The starting design was an 82-residue minibinder that laid two helices against its target, an HTH domain-containing protein from Salinigranum.

Target sequence: MPTTTRPRVELWIRTLPAGEGEEHDELRRRLAWLDRRGVIESVRVRTWPHEVALDGPTTPRDRAIANRVRAFRQWAAEQGVTLPAFGDRTTAGVGRMGPEYTALTLPQTALAVTREGVLQWVAPCVEDGRERTPMEWVGAATEGDAPGCDVGPRLVA

Starting binder sequence: MSPKEKEEQERVSREFEMIIAQIEAIEQSLDALWERANKGKNESGGRGRRMFKKAEDDIEEAIQEVEDLKRAVLDMYFDNRM

The predicted pose of the binder on its target:
């Protein structure tokens, strides 16, 4: 019989925290604390640019990011939430005769929570008209009340 | 943490930030090389196309290895800051 597994956290940041790093430092510190307390199994930090191309020739890195965001969007559709921080836009190609292409814009910070390979939560998102942030998830997890972190939403620490 | 330990932590952090910036510059260079190989492939036929395809594939492998390196360095960077 499998034991209860702990969630894994994937933290995406756009820029290393130099000059603007205090939020990422705080998020990382709190995630490390959750790891030490056994609330989460691991934290993996990834980086992404401001945007990636969705069509035309795409690099492996662009494709990996796009695939991950596709998974986020599938999760959001299943949960009835939206991901407005991830947007599609048409942008002009390089040069006077360059083609237009669709770009995926990416937020400064995002957090994804998985359990046994299944997405449990993605932030930032909008749920019931309310914005849910990465820091909000971390705060809820600290209280034992976050998606993917407990045996049920009705439990209280 | 003593003031001396905090000062050293900040110094190590700054060095790792520089290392990560260089890794990111390498990523940009690999993307540019990938684009050149891809363009060469699409503009060529026969043996030339196969040569550019091989280069494109090899560059894709290098891109993955640099991503793995960056992940490892980011882990160390954040461990130092805890």
């Amino acid at each position: 019989m499998p034991t209860t597994t702990r969630p894994r956290v994937e933290l995406w940041i756009r820029t290393l925290p130099a000059g603007e790093g205090e939020e990422h430092d705080e998020l990382r510190r709190r995630l490390a604390w959750l790891d030490r307390r056994g609330v989460i199994e691991s934290v993996r930090v990834r980086t992404w640019p401001h945007e990636v191309a969705l069509d035309g020739p795409t690099t492996p890195r662009d494709r990996a990011i796009a695939n991950r965001v596709r998974a986020f969007r599938q999760w959001a559709a299943e949960q009835g939430v939206t991901l407005p921080a991830f947007g599609d836009r048409t942008t002009a190609g390089v040069g006077r005769m360059g083609p237009e292409y669709t770009a995926l814009t990416l937020p400064q910070t995002a957090l994804a929570v998985t359990r046994e390979g299944v997405l449990q939560w993605v932030a930032p998102c909008v749920e019931d008209g309310r914005e849910r942030t990465p820091m909000e998830w971390v705060g809820a997890a600290t209280e034992g009340d976050a998606p993917g972190c407990d045996v049920g939403p009705r439990l209280v620490a | 943490m003593s003031p001396k330990e905090k000062e050293e932590q900040e110094r190590v952090s700054r060095e790792f930030e520089m290392i990560i910036a260089q890794i990111e510059a390498i990523e940009q260079s690999l993307d540019a090389l990938w684009e050149r190989a891809n363009k060469g492939k699409n503009e060529s036929g026969g043996r030339g196309r196969r040569m550019f395809k091989k280069a494109e594939d090899d560059i894709e492998e290098a891109i993955q290895e640099v991503e793995d390196l960056k992940r490892a360095v980011l882990d160390m960077y954040f461990d130092n800051r805890m």

Every structure and binding outcome described here came from computation, and none from experiment.

On the binder's first helix, Asp31 and Trp34 met the target stretch from Pro57 to Arg61, where a loop ran into a helix. The second helix passed the target strand spanning Arg44 to Thr47, and its far end reached a target helix bearing Asp25 and Arg28. Each mutant was made from the running best, initially this design, and compared with it.

## Mutant 1: Arg71Tyr

Binder Arg71, on the second helix, lay against the target's Arg44 and Arg46, which shared its positive charge. Arg71Tyr was classified as affinity-neutral in the prediction and was not kept. The tyrosine rested on target Arg46, but binder Glu67 lost its salt bridge to that residue. This loss may have offset any relief from charge repulsion.

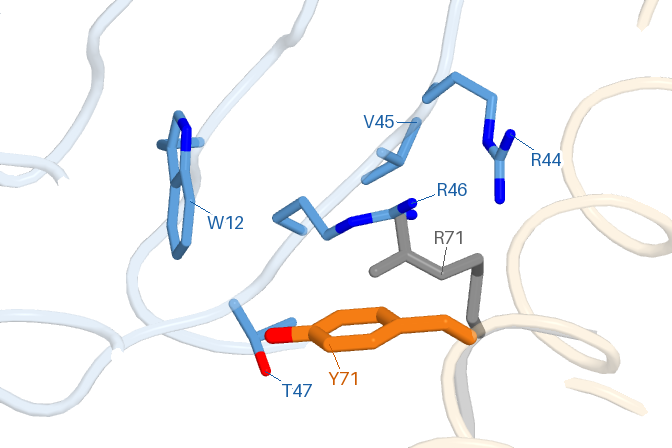
Arg71Tyr beside target Arg44 and Arg46, with the old side chain in gray, the new one in orange and target residues in blue. Each close-up shows one of several predicted models, with close polar atoms joined by dashes; a bond that most other predictions lack is treated as absent in the text.

## Mutant 2: Glu17Ala

Binder Glu17, on the first helix, only grazed target Ala18. With Glu17Ala, the binder was predicted to rank alongside the running best, which stayed in place. The alanine had no lasting contact with the target, and the glutamate had apparently contributed little.

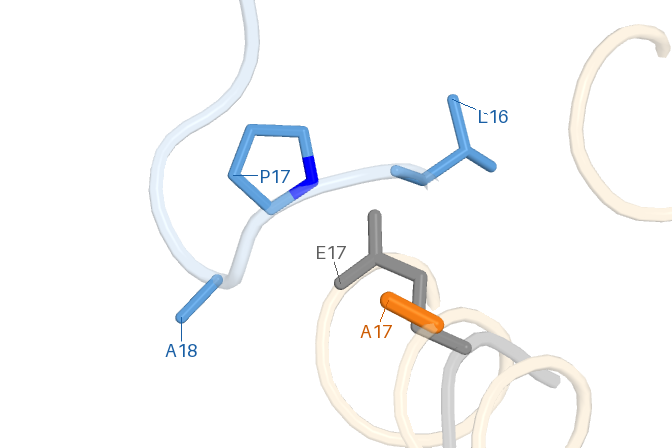
Glu17Ala near target Leu16, Pro17 and Ala18.

## Mutant 3: Asp31Pro

On the first helix, binder Asp31 leaned on target Thr59 and formed a salt bridge with target Arg61. The modelling suggested that with Asp31Pro the binder might well bind less avidly, and the mutation was dropped. No reliable placement on the target emerged. Proline lacks both the negative charge and the backbone amide hydrogen that a helix uses, so it probably cost the salt bridge and strained the helix.

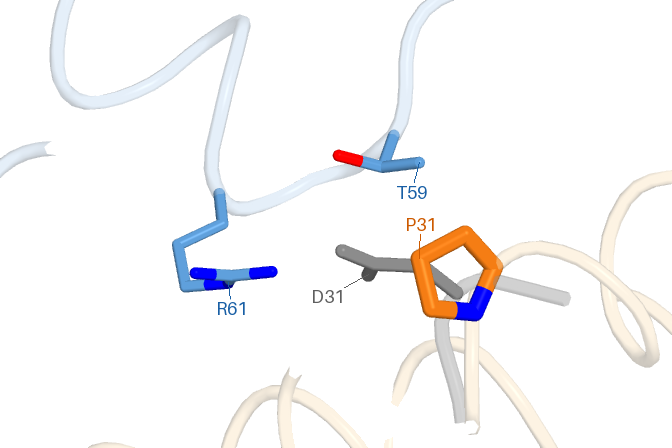
Asp31Pro, overlaid on the earlier design's pose, with target Thr59 and Arg61.

## Mutant 4: Phe78Leu

Binder Phe78, late in the second helix, nestled among the target's Ile13, Arg28 and Val45. Phe78Leu left the design a weaker predicted binder, so phenylalanine stayed. The mutant's position was too uncertain for its contacts to be read. Leucine is also hydrophobic, which suggested that the size or flat shape of the ring mattered.

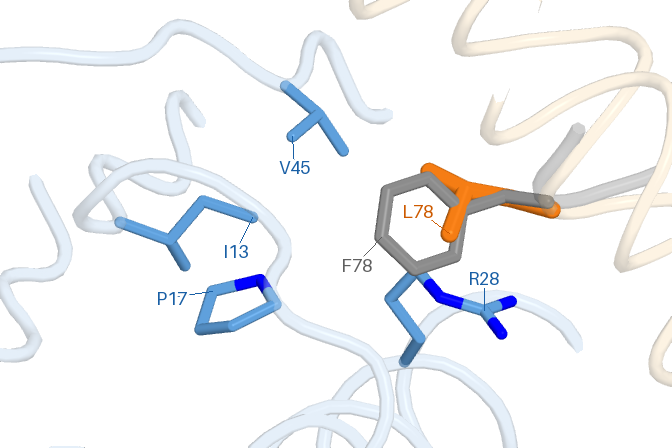
Phe78Leu among target Ile13, Arg28 and Val45.

## Mutant 5: Lys70Thr

From the second helix, binder Lys70 made a hydrogen bond to target Thr47. Computed affinity worsened with Lys70Thr, and the mutant was set aside. The model could not settle on a bound arrangement. Threonine was probably too short to reach the same partner, and its branching next to the backbone suits helices poorly.

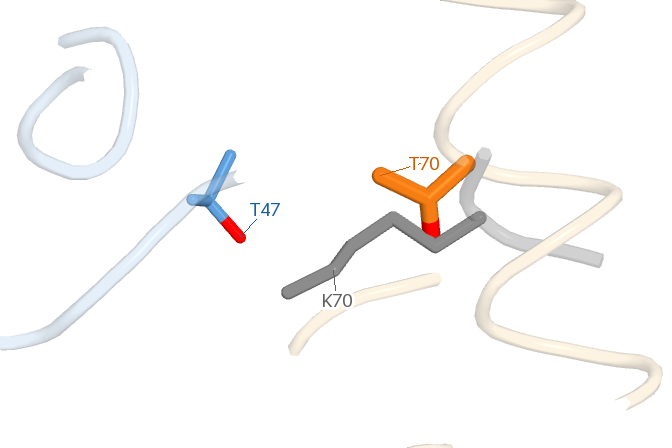
Lys70Thr with target Thr47.

## Mutant 6: Glu27Tyr

Binder Glu27, on the first helix, made only glancing contact with target Arg61. The prediction classed Glu27Tyr as affinity-reducing, and it was not carried forward. There was no trustworthy pose, so contacts could not explain the result. One possibility was that a bulky ring did not fit beside the target arginine.

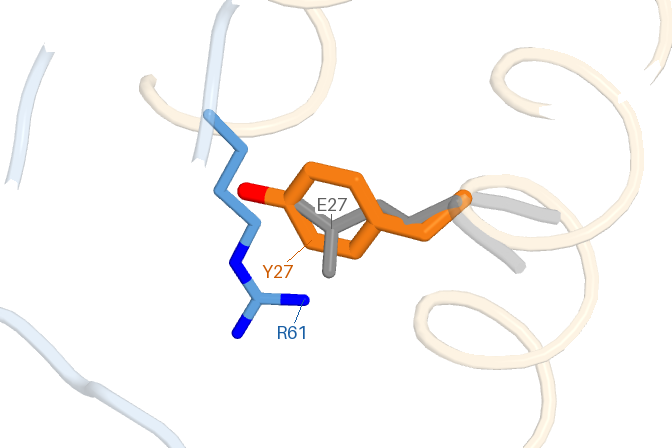
Glu27Tyr with target Arg61.

## Mutant 7: Asn38Trp

Binder Asn38, late in the first helix, just brushed target Pro57. With Asn38Trp, the design ranked about level with the running best in predicted binding and did not replace it. The tryptophan did settle against target Pro57, as aromatic rings often do with proline. Why the added contact brought no clear benefit was not evident.

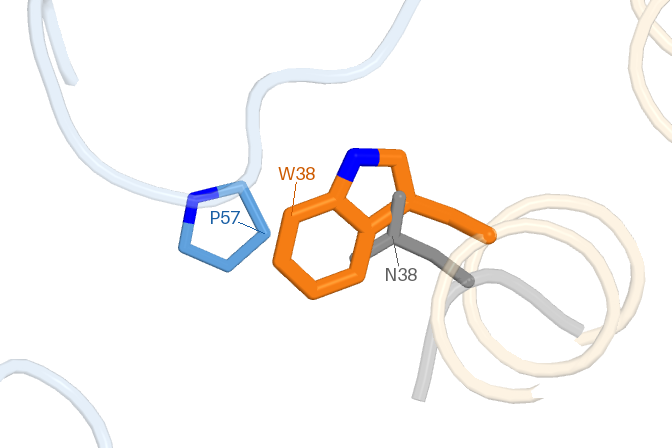
Asn38Trp next to target Pro57.

## Mutant 8: Trp34Met

Binder Trp34, on the first helix, spread across the target's Pro57, Thr58, Thr59 and Pro60. With Trp34Met, the binder was expected to hold the target less avidly, and tryptophan was retained. The mutant could not be placed with confidence. A slim, flexible methionine probably could not replace the broad, rigid surface that the ring offered this loop.

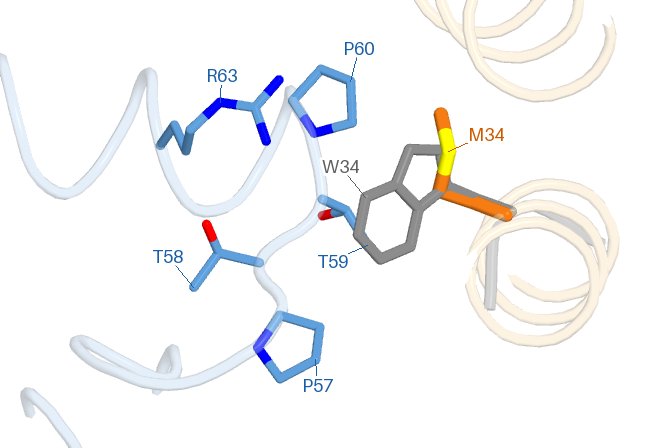
Met34 of Trp34Met, superimposed on the earlier design's pose, with target Pro57 to Pro60 and Arg63.

## Mutant 9: Met1Pro

Met1, at the binder's amino terminus, had no stable contact with the target. Met1Pro left the design an equally good binder by prediction and was not adopted. The proline likewise stayed clear of the target, the likely reason it mattered little. Elsewhere, binder Glu17 came to rest on target Pro17 without evident benefit.

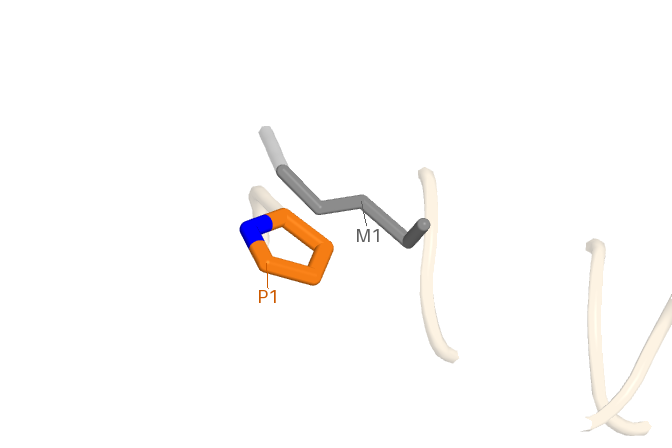
Met1Pro, with no target residue near enough to be drawn.

## Mutant 10: Arg71Gln

Binder Arg71 still faced the like charges of target Arg44 and Arg46. Predicted affinity was maintained with Arg71Gln, so the running best stood. The glutamine lay against target Arg44 and made hydrogen bonds to the target's Arg46 and Val45 backbone.

Binder Asp75 also gained a salt bridge to target Arg44. However, target Arg28 lost its bridge to binder Asp79 and now sat near the positive charge of binder Arg81. The gains and losses may have cancelled.

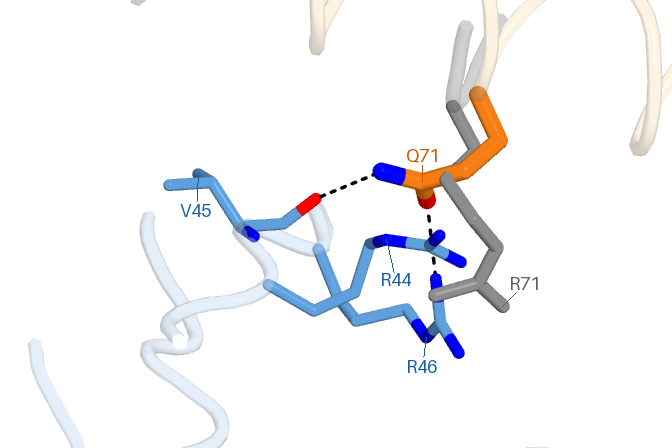
Arg71Gln beside target Arg44, Val45 and Arg46.

## Mutant 11: Glu35Leu

Binder Glu35, on the first helix, had no consistent partner on the target. Glu35Leu was classified as affinity-enhancing in the prediction, and the mutant became the running best. The leucine lay against the target's Pro57 and Thr59. Binder Ile63 also gained contact with target Arg61, and binder Phe78 with target His24, while the salt bridge from binder Glu60 to target Arg63 disappeared. Leucine probably widened the nonpolar patch around binder Trp34, covering a part of the target loop that offered a charged side chain little.

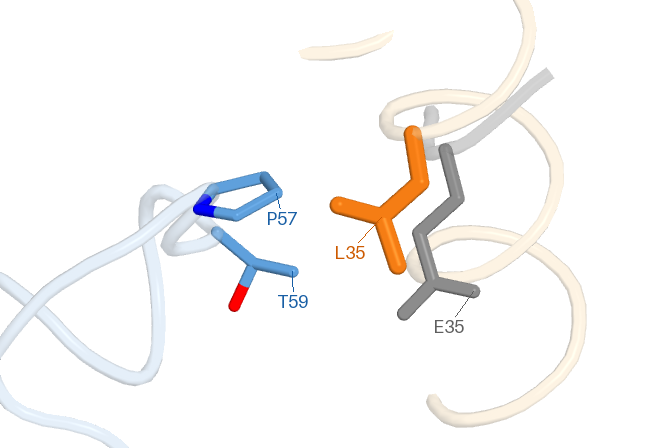
Glu35Leu with target Pro57 and Thr59.

## Mutant 12: Glu27Ala

In the new running best, binder Glu27 pressed against target Arg61 and formed a salt bridge with it. With Glu27Ala, the binder was predicted to rank far above the running best, and the mutation was carried forward with Glu35Leu.

The alanine still touched target Arg61, which now formed salt bridges with binder Glu24 and Glu67. The latter also lay against it and gave up its bridge to target Arg46. A small side chain probably made room for the arginine to settle between these acids, a reading that also fit the poor result with tyrosine. An existing salt bridge, then, did not mean that a residue was the best choice for its position.

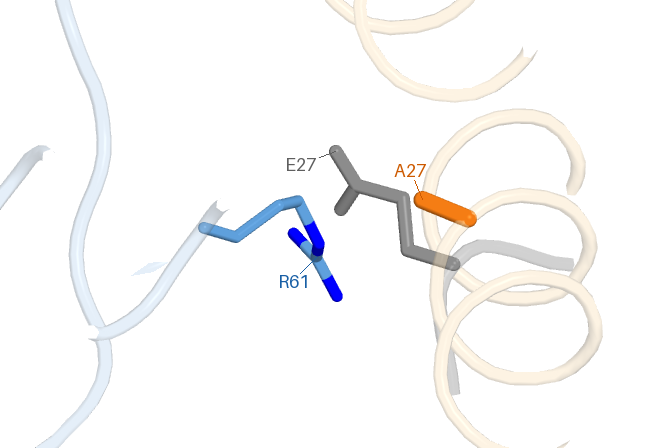
Glu27Ala next to target Arg61.

## Mutant 13: Glu17Leu

Binder Glu17 now skimmed the target's Gly19, Glu20 and Gly21. The model indicated that with Glu17Leu the binder might well bind more avidly, and this mutant took over as the running best. The leucine made contact with target Leu16. Burying nonpolar surface was the likely gain, and the alanine tried in the starting design had presumably been too short to provide it.

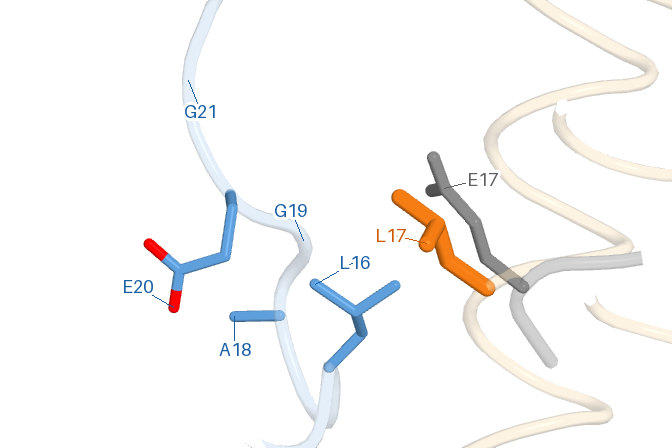
Glu17Leu near target Leu16 and Ala18 to Gly21.

## Mutant 14: Leu35Ile

Binder Leu35 rested on the target's Pro57 and Thr59. Leu35Ile left the design about as good a predicted binder, so leucine stayed. The isoleucine kept only the contact with target Thr59, while binder Trp34 traded target Arg63 for Thr58. The position seemed to accept either hydrophobic shape, with the neighbouring ring adjusting.

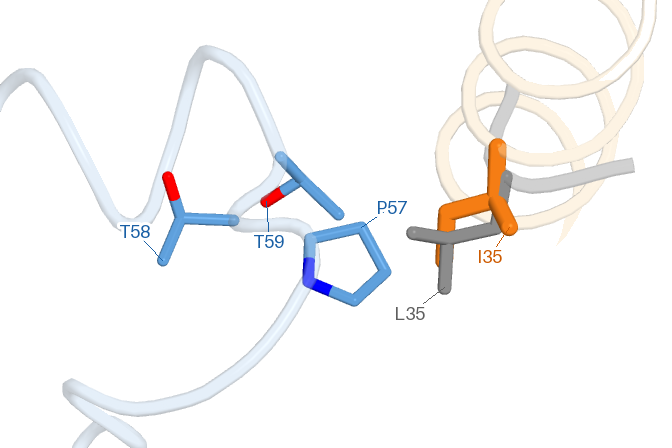
Leu35Ile beside target Pro57, Thr58 and Thr59.

## Mutant 15: Arg81Gly

Binder Arg81, at the end of the second helix, lay against target Asp25 in a salt bridge. Modelled affinity worsened with Arg81Gly, which was discarded. The glycine scarcely reached target Arg28. Binder Met82 gained a backbone hydrogen bond to that arginine but left target Ala32. Losing the charge pair was the likely cost, and glycine may also have loosened the helix end.

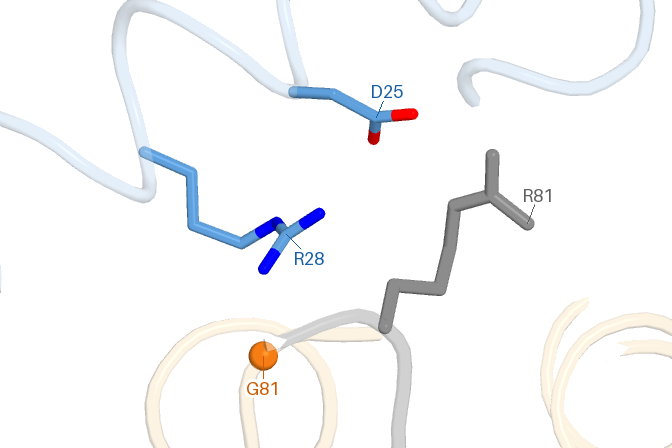
Arg81Gly with target Asp25 and Arg28.

## Mutant 16: Arg71Glu

Binder Arg71 leaned on target Arg44 and remained close to the positive charge of target Arg46. Arg71Glu was computed to be affinity-enhancing and joined the running best. The glutamate formed a salt bridge with target Arg44, and binder Leu74 gained contact with target Val45.

Turning repulsion into attraction probably explained the gain, since uncharged tyrosine and glutamine had made little difference. Those were tested in the starting design, however, so the comparison was imperfect.

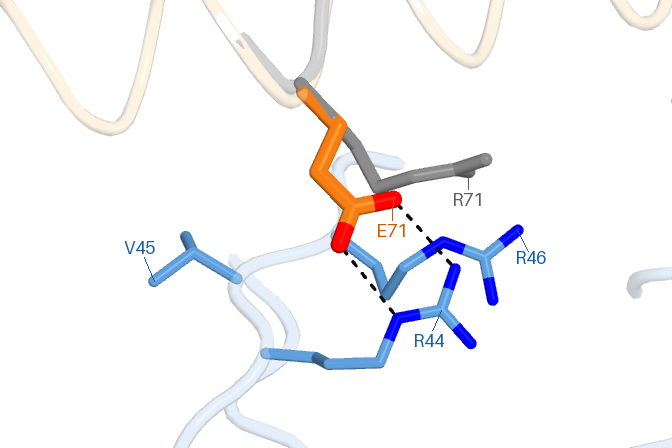
Arg71Glu alongside target Arg44, Val45 and Arg46.

## Mutant 17: Arg81His

Binder Arg81 was still paired with target Asp25. With Arg81His, the design ranked below the running best in predicted binding, and arginine stayed. The histidine instead touched target Arg28 and hydrogen-bonded to it.

Binder Tyr77, Phe78 and Met82 picked up target Arg28, Val43 and Arg36, respectively. Meanwhile, binder Leu17 and Tyr77 came off target Leu16, and binder Phe78 left target Ile13. The new contacts apparently could not repay this lost packing or the salt bridge, which glycine had also forfeited.

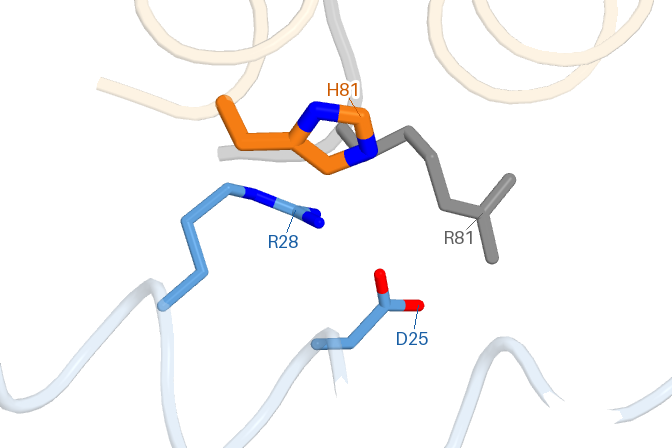
Arg81His near target Asp25 and Arg28.

## Mutant 18: Phe78His

Binder Phe78 sat among the target's Ile13, His24, Arg28 and Val45. Phe78His left the design a weaker binder in the prediction and was not kept. The histidine touched only target Arg28. Binder Leu74, Tyr77 and Met82 also lost contact with target Val45, Leu16 and Arg29, respectively. Together with the leucine result, this suggested that the site preferred a side chain that was both aromatic and nonpolar.

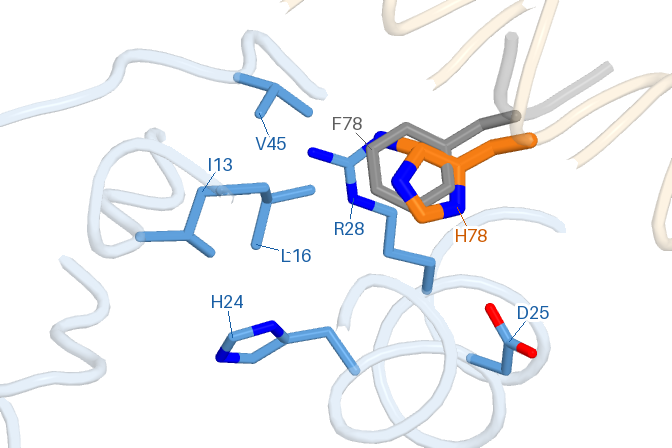
Phe78His among target Ile13, His24, Arg28 and Val45.

## The overall best and what the predictions favored

The best design carried Glu17Leu + Glu27Ala + Glu35Leu + Arg71Glu. It ranked far above the start in predicted binding, and its interface was modelled with confidence.

Final binder sequence: MSPKEKEEQERVSREFLMIIAQIEAIAQSLDALWLRANKGKNESGGRGRRMFKKAEDDIEEAIQEVEDLKEAVLDMYFDNRM

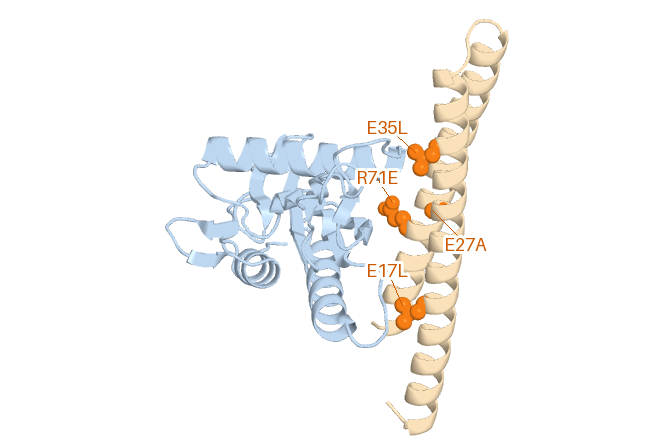
The whole final complex, with the target in pale blue, the binder in pale orange and the side chains that differ from the start as orange spheres.

The predictions favored nonpolar side chains matched to the target's surface. Binder Trp34 and a leucine or isoleucine at position 35 covered the target's Pro57 to Pro60 stretch, binder Leu17 met target Leu16, and binder Phe78 occupied the site around target Ile13 and Val45.

They also favored complementary polar groups on the binder: glutamate at 71 for target Arg44, arginine at 81 for target Asp25, and lysine at 70 for target Thr47. Target Arg61 was best served by a small alanine at binder position 27, with the binder's Glu24, Asp31 and Glu67 supplying negative charge around it.

The binder changes to avoid, on these predictions, were a bulky ring at 27, proline at 31, a short branched residue at 70, smaller or more polar substitutes for the rings at 34 and 78, and loss of the arginine at 81.